The target is an acylphosphatase from an unclassified Arthrobacter, a member of a family of small enzymes that hydrolyze acyl phosphates. Its site is a helical face bordered by loops and a strand, and the binder is a nanobody, numbered sequentially along its chain. All structures and binding effects described here come from computation, and none has been measured.

Target sequence: MAGHDGSASDSVRLDARVFGVVQGVGFRFWTMGKAEELGLTGEVKNLDDGSVAVVAEGPEPQVRDLLDWLNSGRTPGRVERVDNELSAAEGRFRGFNAR

Starting nanobody sequence: QVQLVESGGGLVQAGDSLRLSCAASGRTSSIIFTAWFRQAPGKEREFVAAIFWSGGRTYYADSVRGRFTISKDNAKNTVNLRMNSLKSEDTAIYYCAAYARSPGGYPSSGGSNIYWGQGTQVTVSS

The predicted pose of the binder on its target:
């Protein structure tokens, strides 16, 4: 259990809700591309109110990099606000998918 | 680092088919996915379709599902959009875009990951 097992003990879960001009502009697919580059699992989903839900799991530095990117102004569309919460990873995702 | 060139646009009649191609050059092995967007005059650019290079997963906007097919040709580093049953509302400039891994590796390198082509016009007359 010492130090170098990066699977369960180091993994976090990001639950984010992204508001702005974020549907229909490719935002979900750029998020998938960024998550794949970072080695994260999870999903991104359009919500009925026009916002996007992002769930990402993996090592905390990479999960925080995704969150920084969502706030960076470098996404497609125009992100106006990101509500988010970090918690322990559940380990239930096999890749990163759009819904 | 990655250059994209669209081709295949033109003037067609409603009900016709058309095939767009997006040729990639440069650091093409770094491409994670390629997508098509379109922009009609006075409207915002909208997503049309995407294909991921690993695994070949595809995604479509609801407005084109069942009519358009995105595919890739790994040997030619191209992504194609076959557009069937075209309608006047499909008239737009079609843009190819790609998401590529950062050349310095991890995303903190500060480089752009999104590359765009210059677009190709598709006009569908009734």
């Amino acid at each position: 259990m010492a130090g170098h097992d990066g699977s369960a003990s180091d993994s976090v879960r990001l639950d984010a809700r992204v508001f702005g001009v974020v549907q229909g502009v490719g935002f979900r697919f750029w998020t998938m591309g960024k998550a794949e580059e970072l080695g994260l699992t999870g999903e991104v989903k359009n919500l009925d109110d026009g916002s996007v839900a992002v769930v990402a799991e993996g090592p905390e530095p990479q999960v925080r990099d995704l969150l920084d990117w969502l706030n960076s102004g470098r996404t497609p569309g125009r992100v106006e606000r990101v509500d988010n919460e970090l918690s322990a990873a559940e380990g239930r995702f096999r890749g990163f998918n759009a819904r | 680092q990655v250059q994209l060139v669209e081709s295949g646009g033109g003037l067609v009649q409603a009900g016709d088919s058309l095939r767009l191609s997006c040729a990639a050059s440069g650091r093409t092995s770094s491409i994670i996915f390629t997508a098509w967007f379109r922009q009609a005059p006075g409207k915002e650019r909208e997503f049309v379709a995407a294909i991921f290079w690993s695994g070949g997963r595809t995604y479509y906007a609801d407005s084109v599902r069942g009519r358009f097919t995105i595919s890739k040709d790994n040997a030619k580093n191209t992504v194609n959009l076959r557009m069937n049953s075209l309608k006047s509302e499909d008239t737009a400039i079609y843009y190819c875009a790609a998401y590529a891994r950062s050349p310095g590796g991890y995303p903190s390198s500060g480089g752009s990951n999104i590359y765009w082509g210059q677009g190709t016009q598709v006009t569908v007359s009734s």

The target's helix presents hydrophobic Phe29, Trp30 and Met32, then Gly33 and charged Lys34, Glu36 and Glu37. Nearby lie the target's loop residues Gly26 and Arg74 and its strand from Phe96 to Ala98. Each trial mutates the binder and is compared with the reference, the best design so far, which is initially the starting nanobody.

The first trial combines F33Y in CDR1 with S54T in CDR2 and is predicted to be deleterious. Tyr33 keeps the phenylalanine's packing on target Phe29, Trp30 and Gly33 and adds hydrogen bonding to the helix backbone, while Thr54 loses a faint contact with target Glu36. The added bonding may not repay the cost of burying a hydroxyl.

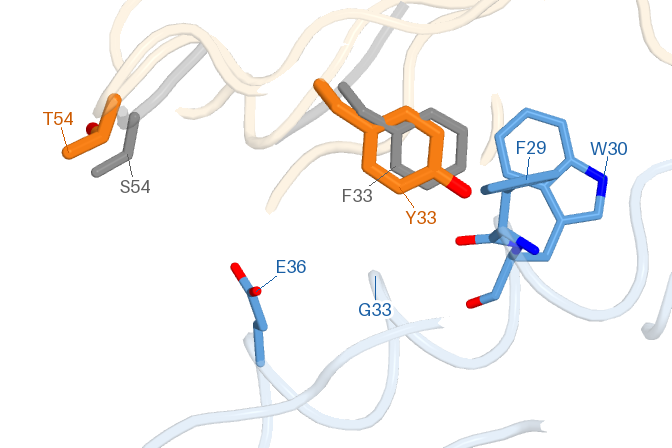
F33Y and S54T near target Phe29, Trp30, Gly33 and Glu36, with old side chains in gray, new ones in orange and target residues in blue. Dashes in these pictures mark polar contacts in a single prediction; the text counts only contacts that most of the models share.

S54A, paired with N113D in CDR3, underperforms in silico. Both positions lose their light contact with the helix, and binder Ser102 loses its hydrogen bonds to target Glu37. A new carboxylate near that glutamate could be repulsive, although the two mutations cannot be separated.

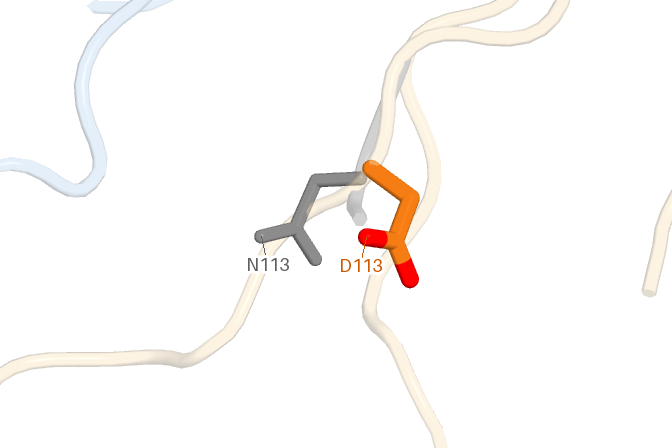
N113D, with the earlier binder superimposed on the new pose and no target residue close enough to show.

The next trial, R57L in CDR2 with Y99V in CDR3, is predicted to be deleterious. In the reference, Arg57 forms a salt bridge with target Glu36 and hydrogen bonds to the target's Asn97 and Phe96 backbone. Tyr99 lies across target Trp30, Gly33 and Lys34 and hydrogen bonds to Glu37. Aliphatic side chains cannot supply these polar interactions, but the variant's pose is too uncertain to show what takes their place.

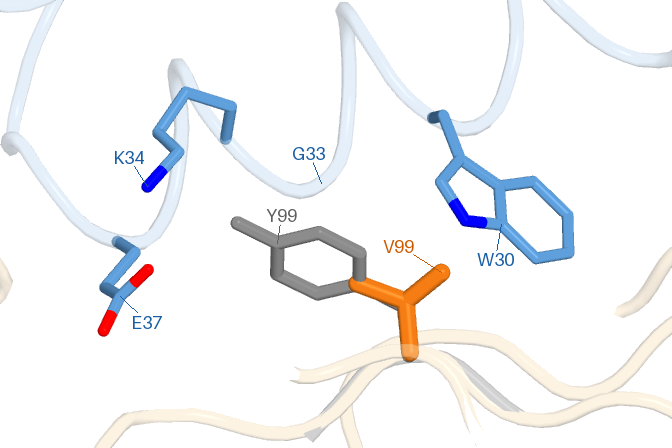
Y99V superimposed on the reference pose, beside target Trp30, Gly33, Lys34 and Glu37.

Y99N and P107F, both in CDR3, also underperform in silico. Asn99 only grazes the surface the tyrosine covers, and Phe107 gives up the proline's packing on target Lys34, Glu37 and Leu38. Binder Ser102 loses its bonds to Glu37, suggesting that the loop no longer sits closely on the helix.

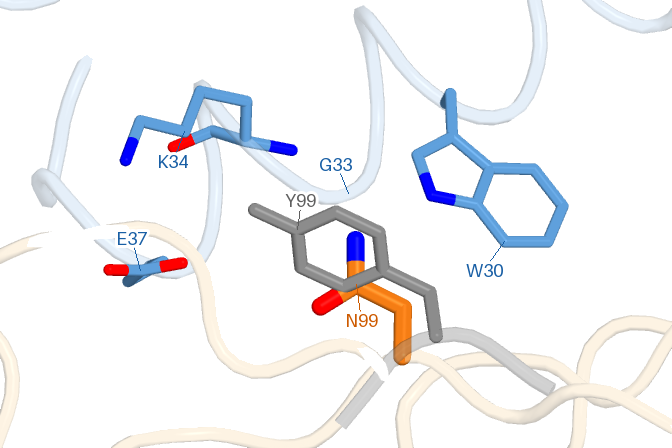
Y99N with target Trp30, Gly33, Lys34 and Glu37.

The CDR3 pair S112N and I114Q is predicted to be beneficial. Position 112 makes no persistent contact before or after. Gln114 retains the isoleucine's packing on target Trp30 and adds a hydrogen bond to the backbone of target Arg74, while binder Arg101 gains a salt bridge with target Glu36. Glutamine plausibly suits this edge because its methylenes can pack while its amide reaches a polar partner. This design becomes the reference.

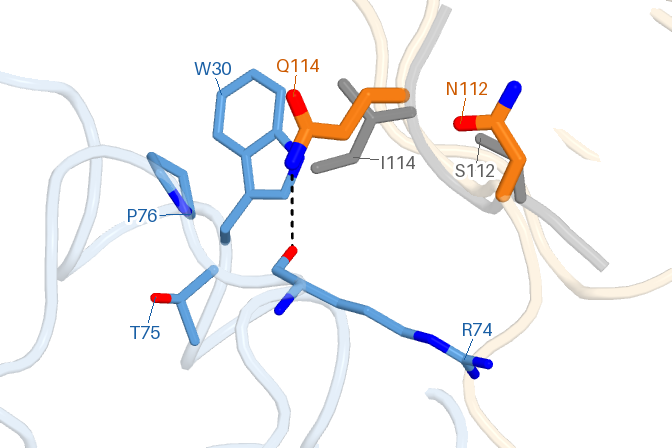
I114Q and S112N, shown with target Trp30, Arg74, Thr75 and Pro76.

R101Y with S102N, in CDR3, underperforms the new reference in silico. Tyr101 exchanges the salt bridge to target Glu36 for packing on Glu37, and Asn102 loses the serine's backbone and side-chain hydrogen bonds to Glu37. These acidic residues appear to favor well-placed donors over added bulk.

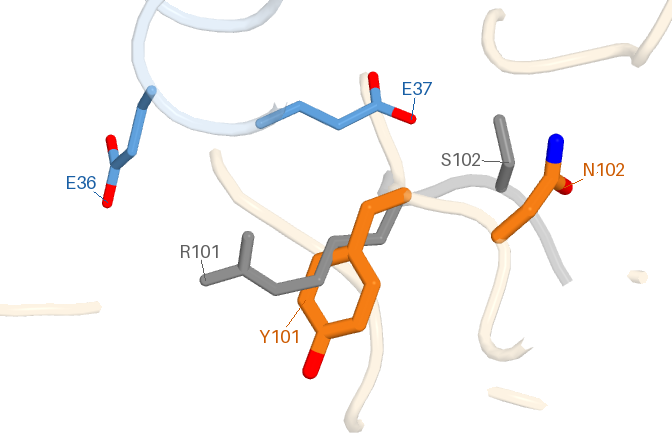
R101Y and S102N beside target Glu36 and Glu37.

Combining I32V in CDR1 with Y99R is predicted to be strongly deleterious. Valine shortens a side chain that packs on target Gly33, Glu36 and Glu37. Arginine might pair with a glutamate, but it removes the aromatic ring lying near target Trp30 and Lys34. No reliable pose emerges, so these explanations remain tentative.

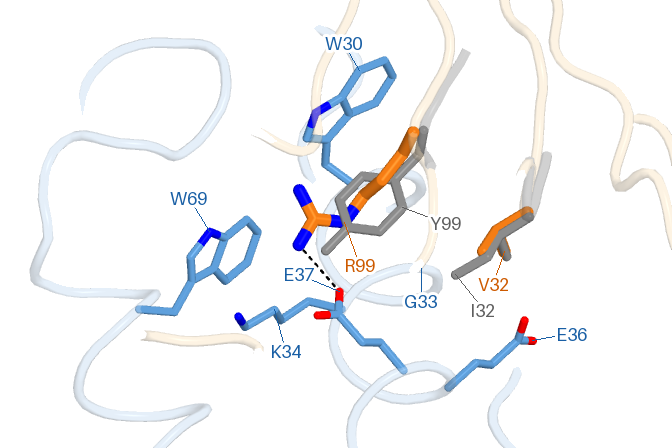
Y99R and I32V with target Trp30, Gly33, Lys34, Glu36, Glu37 and Trp69.

R57L returns, now with S109T in CDR3, and underperforms in silico. Leu57 makes no lasting contact, so the arginine's links to target Glu36, Phe96 and Asn97 vanish. Thr109 gains a backbone hydrogen bond to target Arg74, which apparently does not compensate.

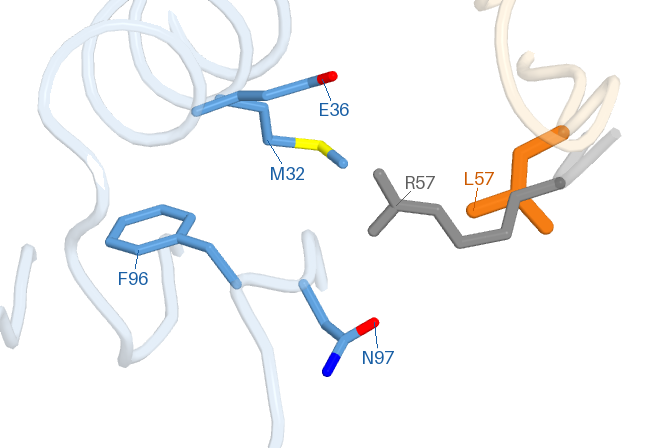
R57L near target Met32, Glu36, Phe96 and Asn97.

A trial of R57V with Q114V is likewise predicted to be deleterious. Val57 has no sustained contact with the target, and Val114 packs on target Trp30 but cannot hydrogen bond to the Arg74 backbone. Binder Asn113 gains a bond to target Glu37, yet both mutated positions have lost their polar reach.

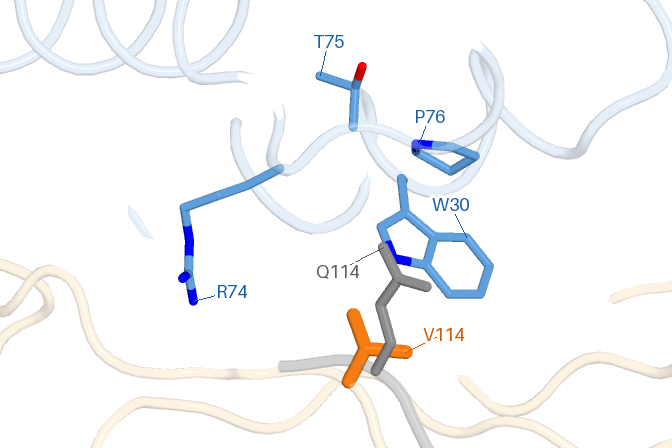
Q114V with target Trp30, Arg74, Thr75 and Pro76.

F33W, together with G110P in CDR3, underperforms by a wide margin in silico. The tryptophan hydrogen bonds to the backbone of target Phe29 but no longer packs on Gly33. Pro110 loses the glycine's backbone bond to target Arg74, although binder Gly111 picks one up. The binder also loses Phe37's packing on target Trp30 and Arg101's salt bridge, suggesting that the larger ring, the stiffer loop or both disturb the fit.

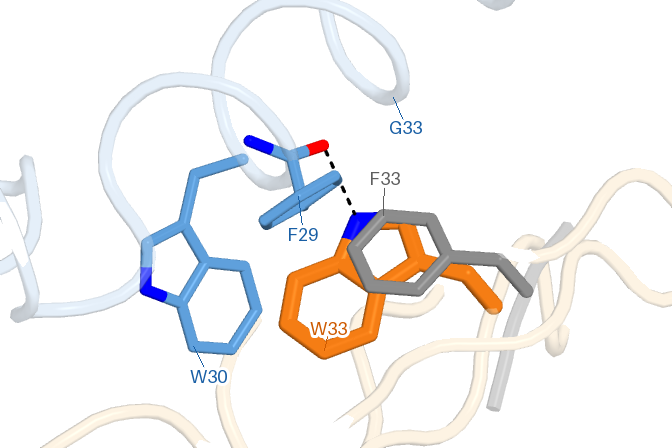
F33W against target Phe29, Trp30 and Gly33.

The CDR3 mutations R101E and Y106K are predicted to be deleterious. Glu101 rests on target Glu37 and forfeits the salt bridge to Glu36, while Lys106 loses the tyrosine's slight contact with Glu37. Placing a negative charge beside two glutamates is a likely cost.

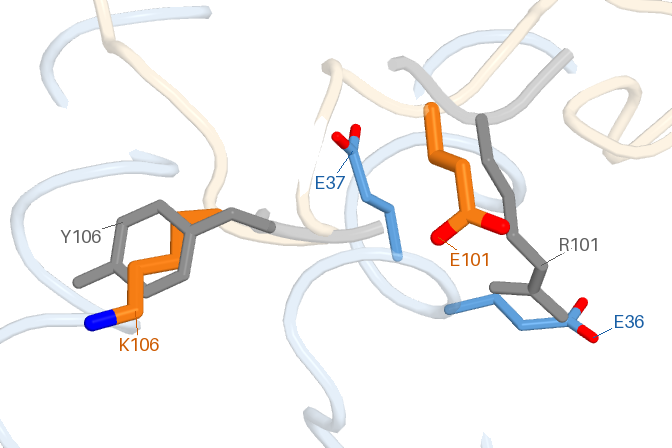
R101E and Y106K near target Glu36 and Glu37.

T34M in CDR1 with Y106R outperforms the reference in silico and is carried forward. Neither new residue touches the target consistently, and the only contact to change is Tyr106's faint one with target Glu37, which disappears. The contacts do not explain the gain.

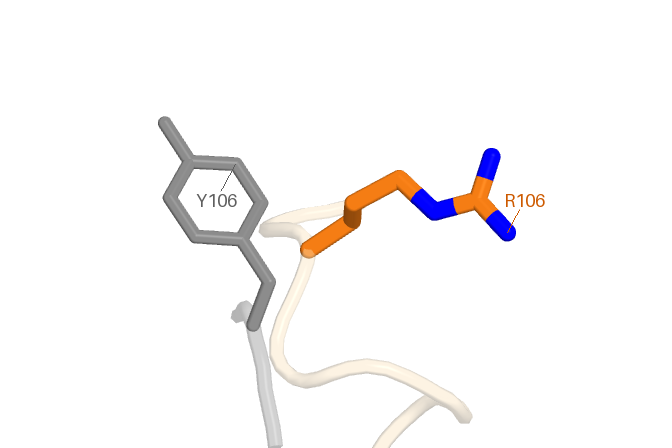
Y106R, with no target residue near enough to be drawn.

A98L and S108E, both in CDR3, are predicted to be deleterious. The binder's original alanine and serine brush target Trp30 and Lys34, respectively, and their replacements lose even that. Binder Gln114 gains a hydrogen bond to Trp30, so the contacts offer no clear cause.

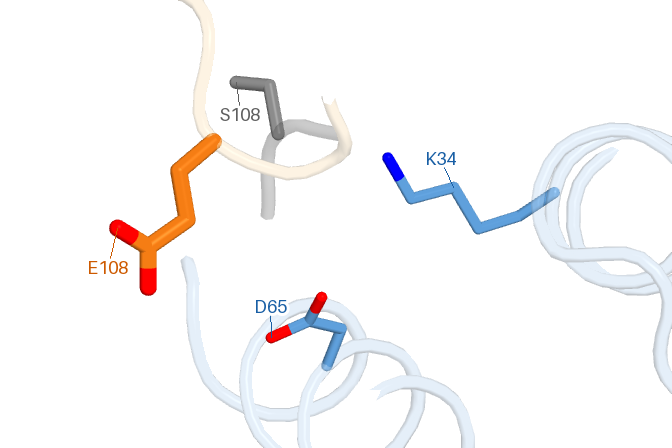
S108E with target Lys34 and Asp65.

F33A, combined with G111S in CDR3, is predicted to be beneficial. Ala33 keeps contact with target Phe29 but gives up Trp30 and Gly33, and Ser111 loses a slight contact with target Arg74. Binder Tyr59 leaves Phe29, while binder Ala35, Phe37 and Ala50 now pack on it. Removing the binder's ring may let the target's ring settle into a pocket, which fits the poorer results with tyrosine and tryptophan, although no trial isolates position 33. Both mutations enter the reference.

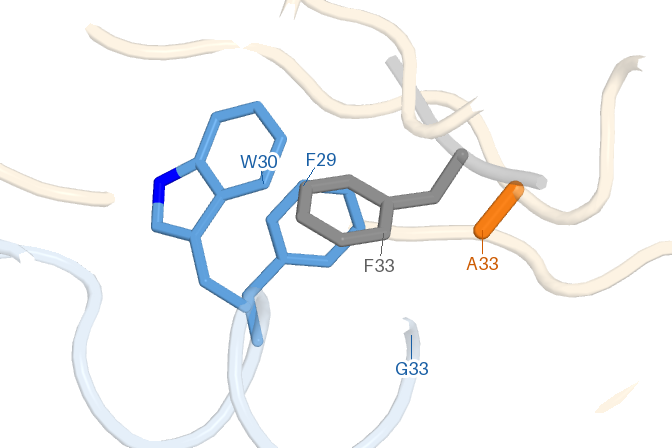
F33A beside target Phe29, Trp30 and Gly33.

R57E with N113R underperforms markedly in silico. Neither new side chain holds a contact, and the binder loses the hydrogen bonds from Tyr59 to target Asn97 and from Ser102 to target Glu37. The charge reversal at position 57 probably replaces attraction to target Glu36 with repulsion.

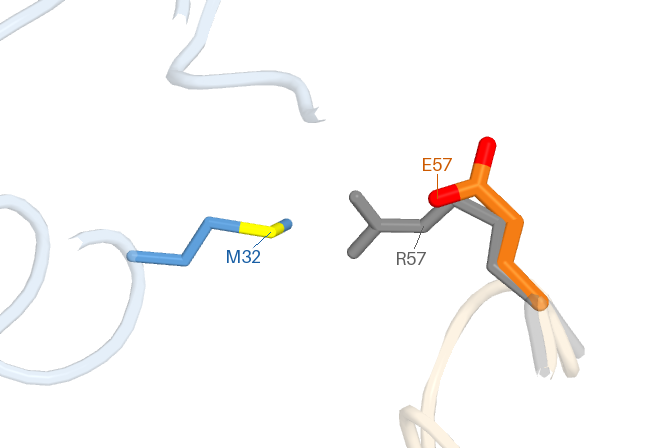
R57E and target Met32, with the earlier binder superimposed on the new pose.

For S109D and N113Y, the predicted effect is strongly deleterious. The original residues only skim the target, Ser109 at Lys34 and Arg74, and Asn113 at Lys34 and Glu37. Added charge or bulk might upset CDR3, but without a dependable pose the cause is unresolved.

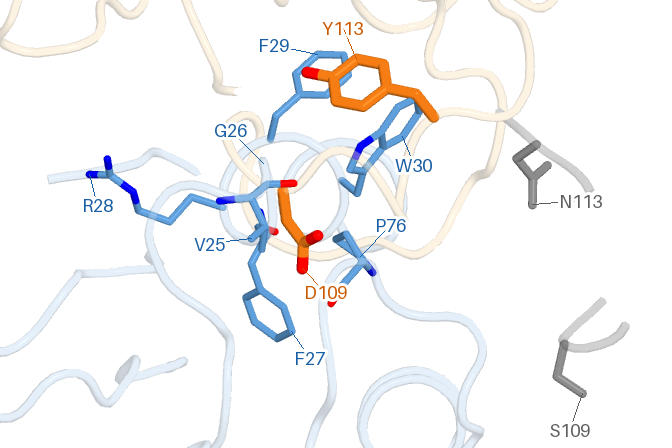
S109D and N113Y superimposed on the reference pose, with target residues Val25 through Trp30 and Pro76.

Y99M with R101A falls far below the reference in silico. Met99 still packs on target Trp30 and Gly33 but loses Lys34 and both the packing and the hydrogen bond at Glu37. Ala101 retains only a trace of the arginine's packing on Glu37. Hydrophobic contact alone seems insufficient on this partly charged surface.

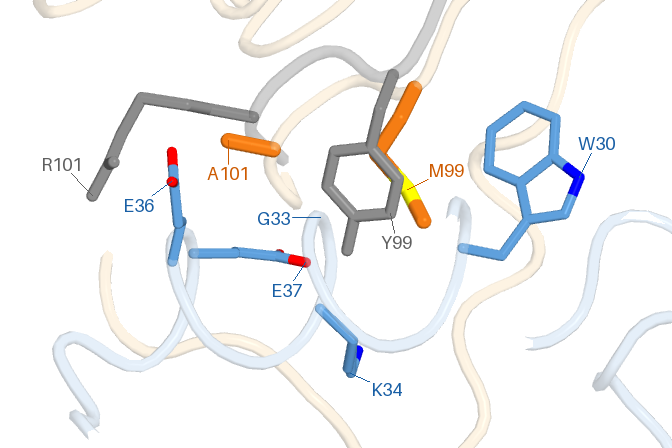
Y99M and R101A with target Trp30, Gly33, Lys34, Glu36 and Glu37.

F52A in CDR2, paired with N113S, is predicted to be highly deleterious. Ala52 still touches target Phe29 but loses Met32, and Ser113 withdraws from the helix. Binder Phe47 loses its packing on Phe29, and binder Arg57 loses its links to target Glu36 and Phe96. The ring at position 52 may therefore support its neighbors as well as cover the helix.

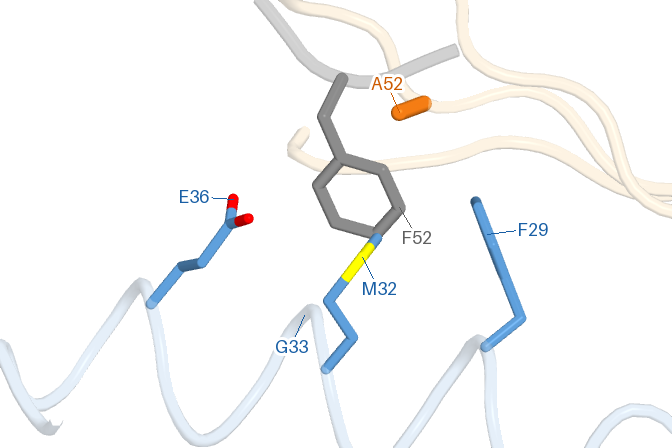
F52A near target Phe29, Met32, Gly33 and Glu36.

The best design overall carries F33A, T34M, Y106R, G111S, S112N and I114Q. It far outperforms the starting nanobody in silico, and its interface is predicted with confidence.

Final nanobody sequence: QVQLVESGGGLVQAGDSLRLSCAASGRTSSIIAMAWFRQAPGKEREFVAAIFWSGGRTYYADSVRGRFTISKDNAKNTVNLRMNSLKSEDTAIYYCAAYARSPGGRPSSGSNNQYWGQGTQVTVSS

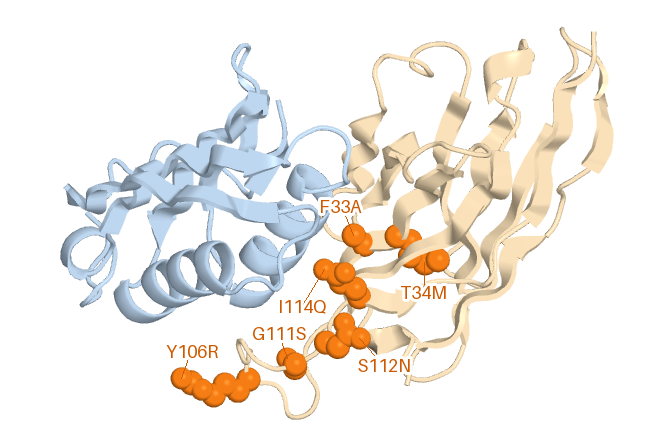
The final complex, with the target in pale blue, the binder in pale orange and side chains that differ from the start as orange spheres.

The predictions favor a binder that makes room for the target's exposed aromatic rings. Around target Phe29, this means small residues at binder positions 33, 35 and 50, flanked by phenylalanines at 37, 47 and 52. Target Trp30 is covered by binder Phe37, Ala97, Tyr99, Gln114 and Trp116, with position 114 appearing to prefer a side chain that combines packing with a polar tip.

The acidic part of the helix favors positive charge and hydrogen bond donors. Binder Arg57 links target Glu36 to the neighboring strand, where binder Tyr59 also bonds. Binder Tyr99 and Ser102 hydrogen bond to target Glu37, while Ile32, Arg101 and Pro107 pack against it. Because mutations come in pairs, individual preferences remain inferences. With that limit, the predictions argue against bulky rings at 33, a small residue at 52, replacing Arg57 or Tyr99, and new acidic groups near the target's glutamates. They also favor keeping Asn113, which makes little contact but is replaced only in designs that underperform.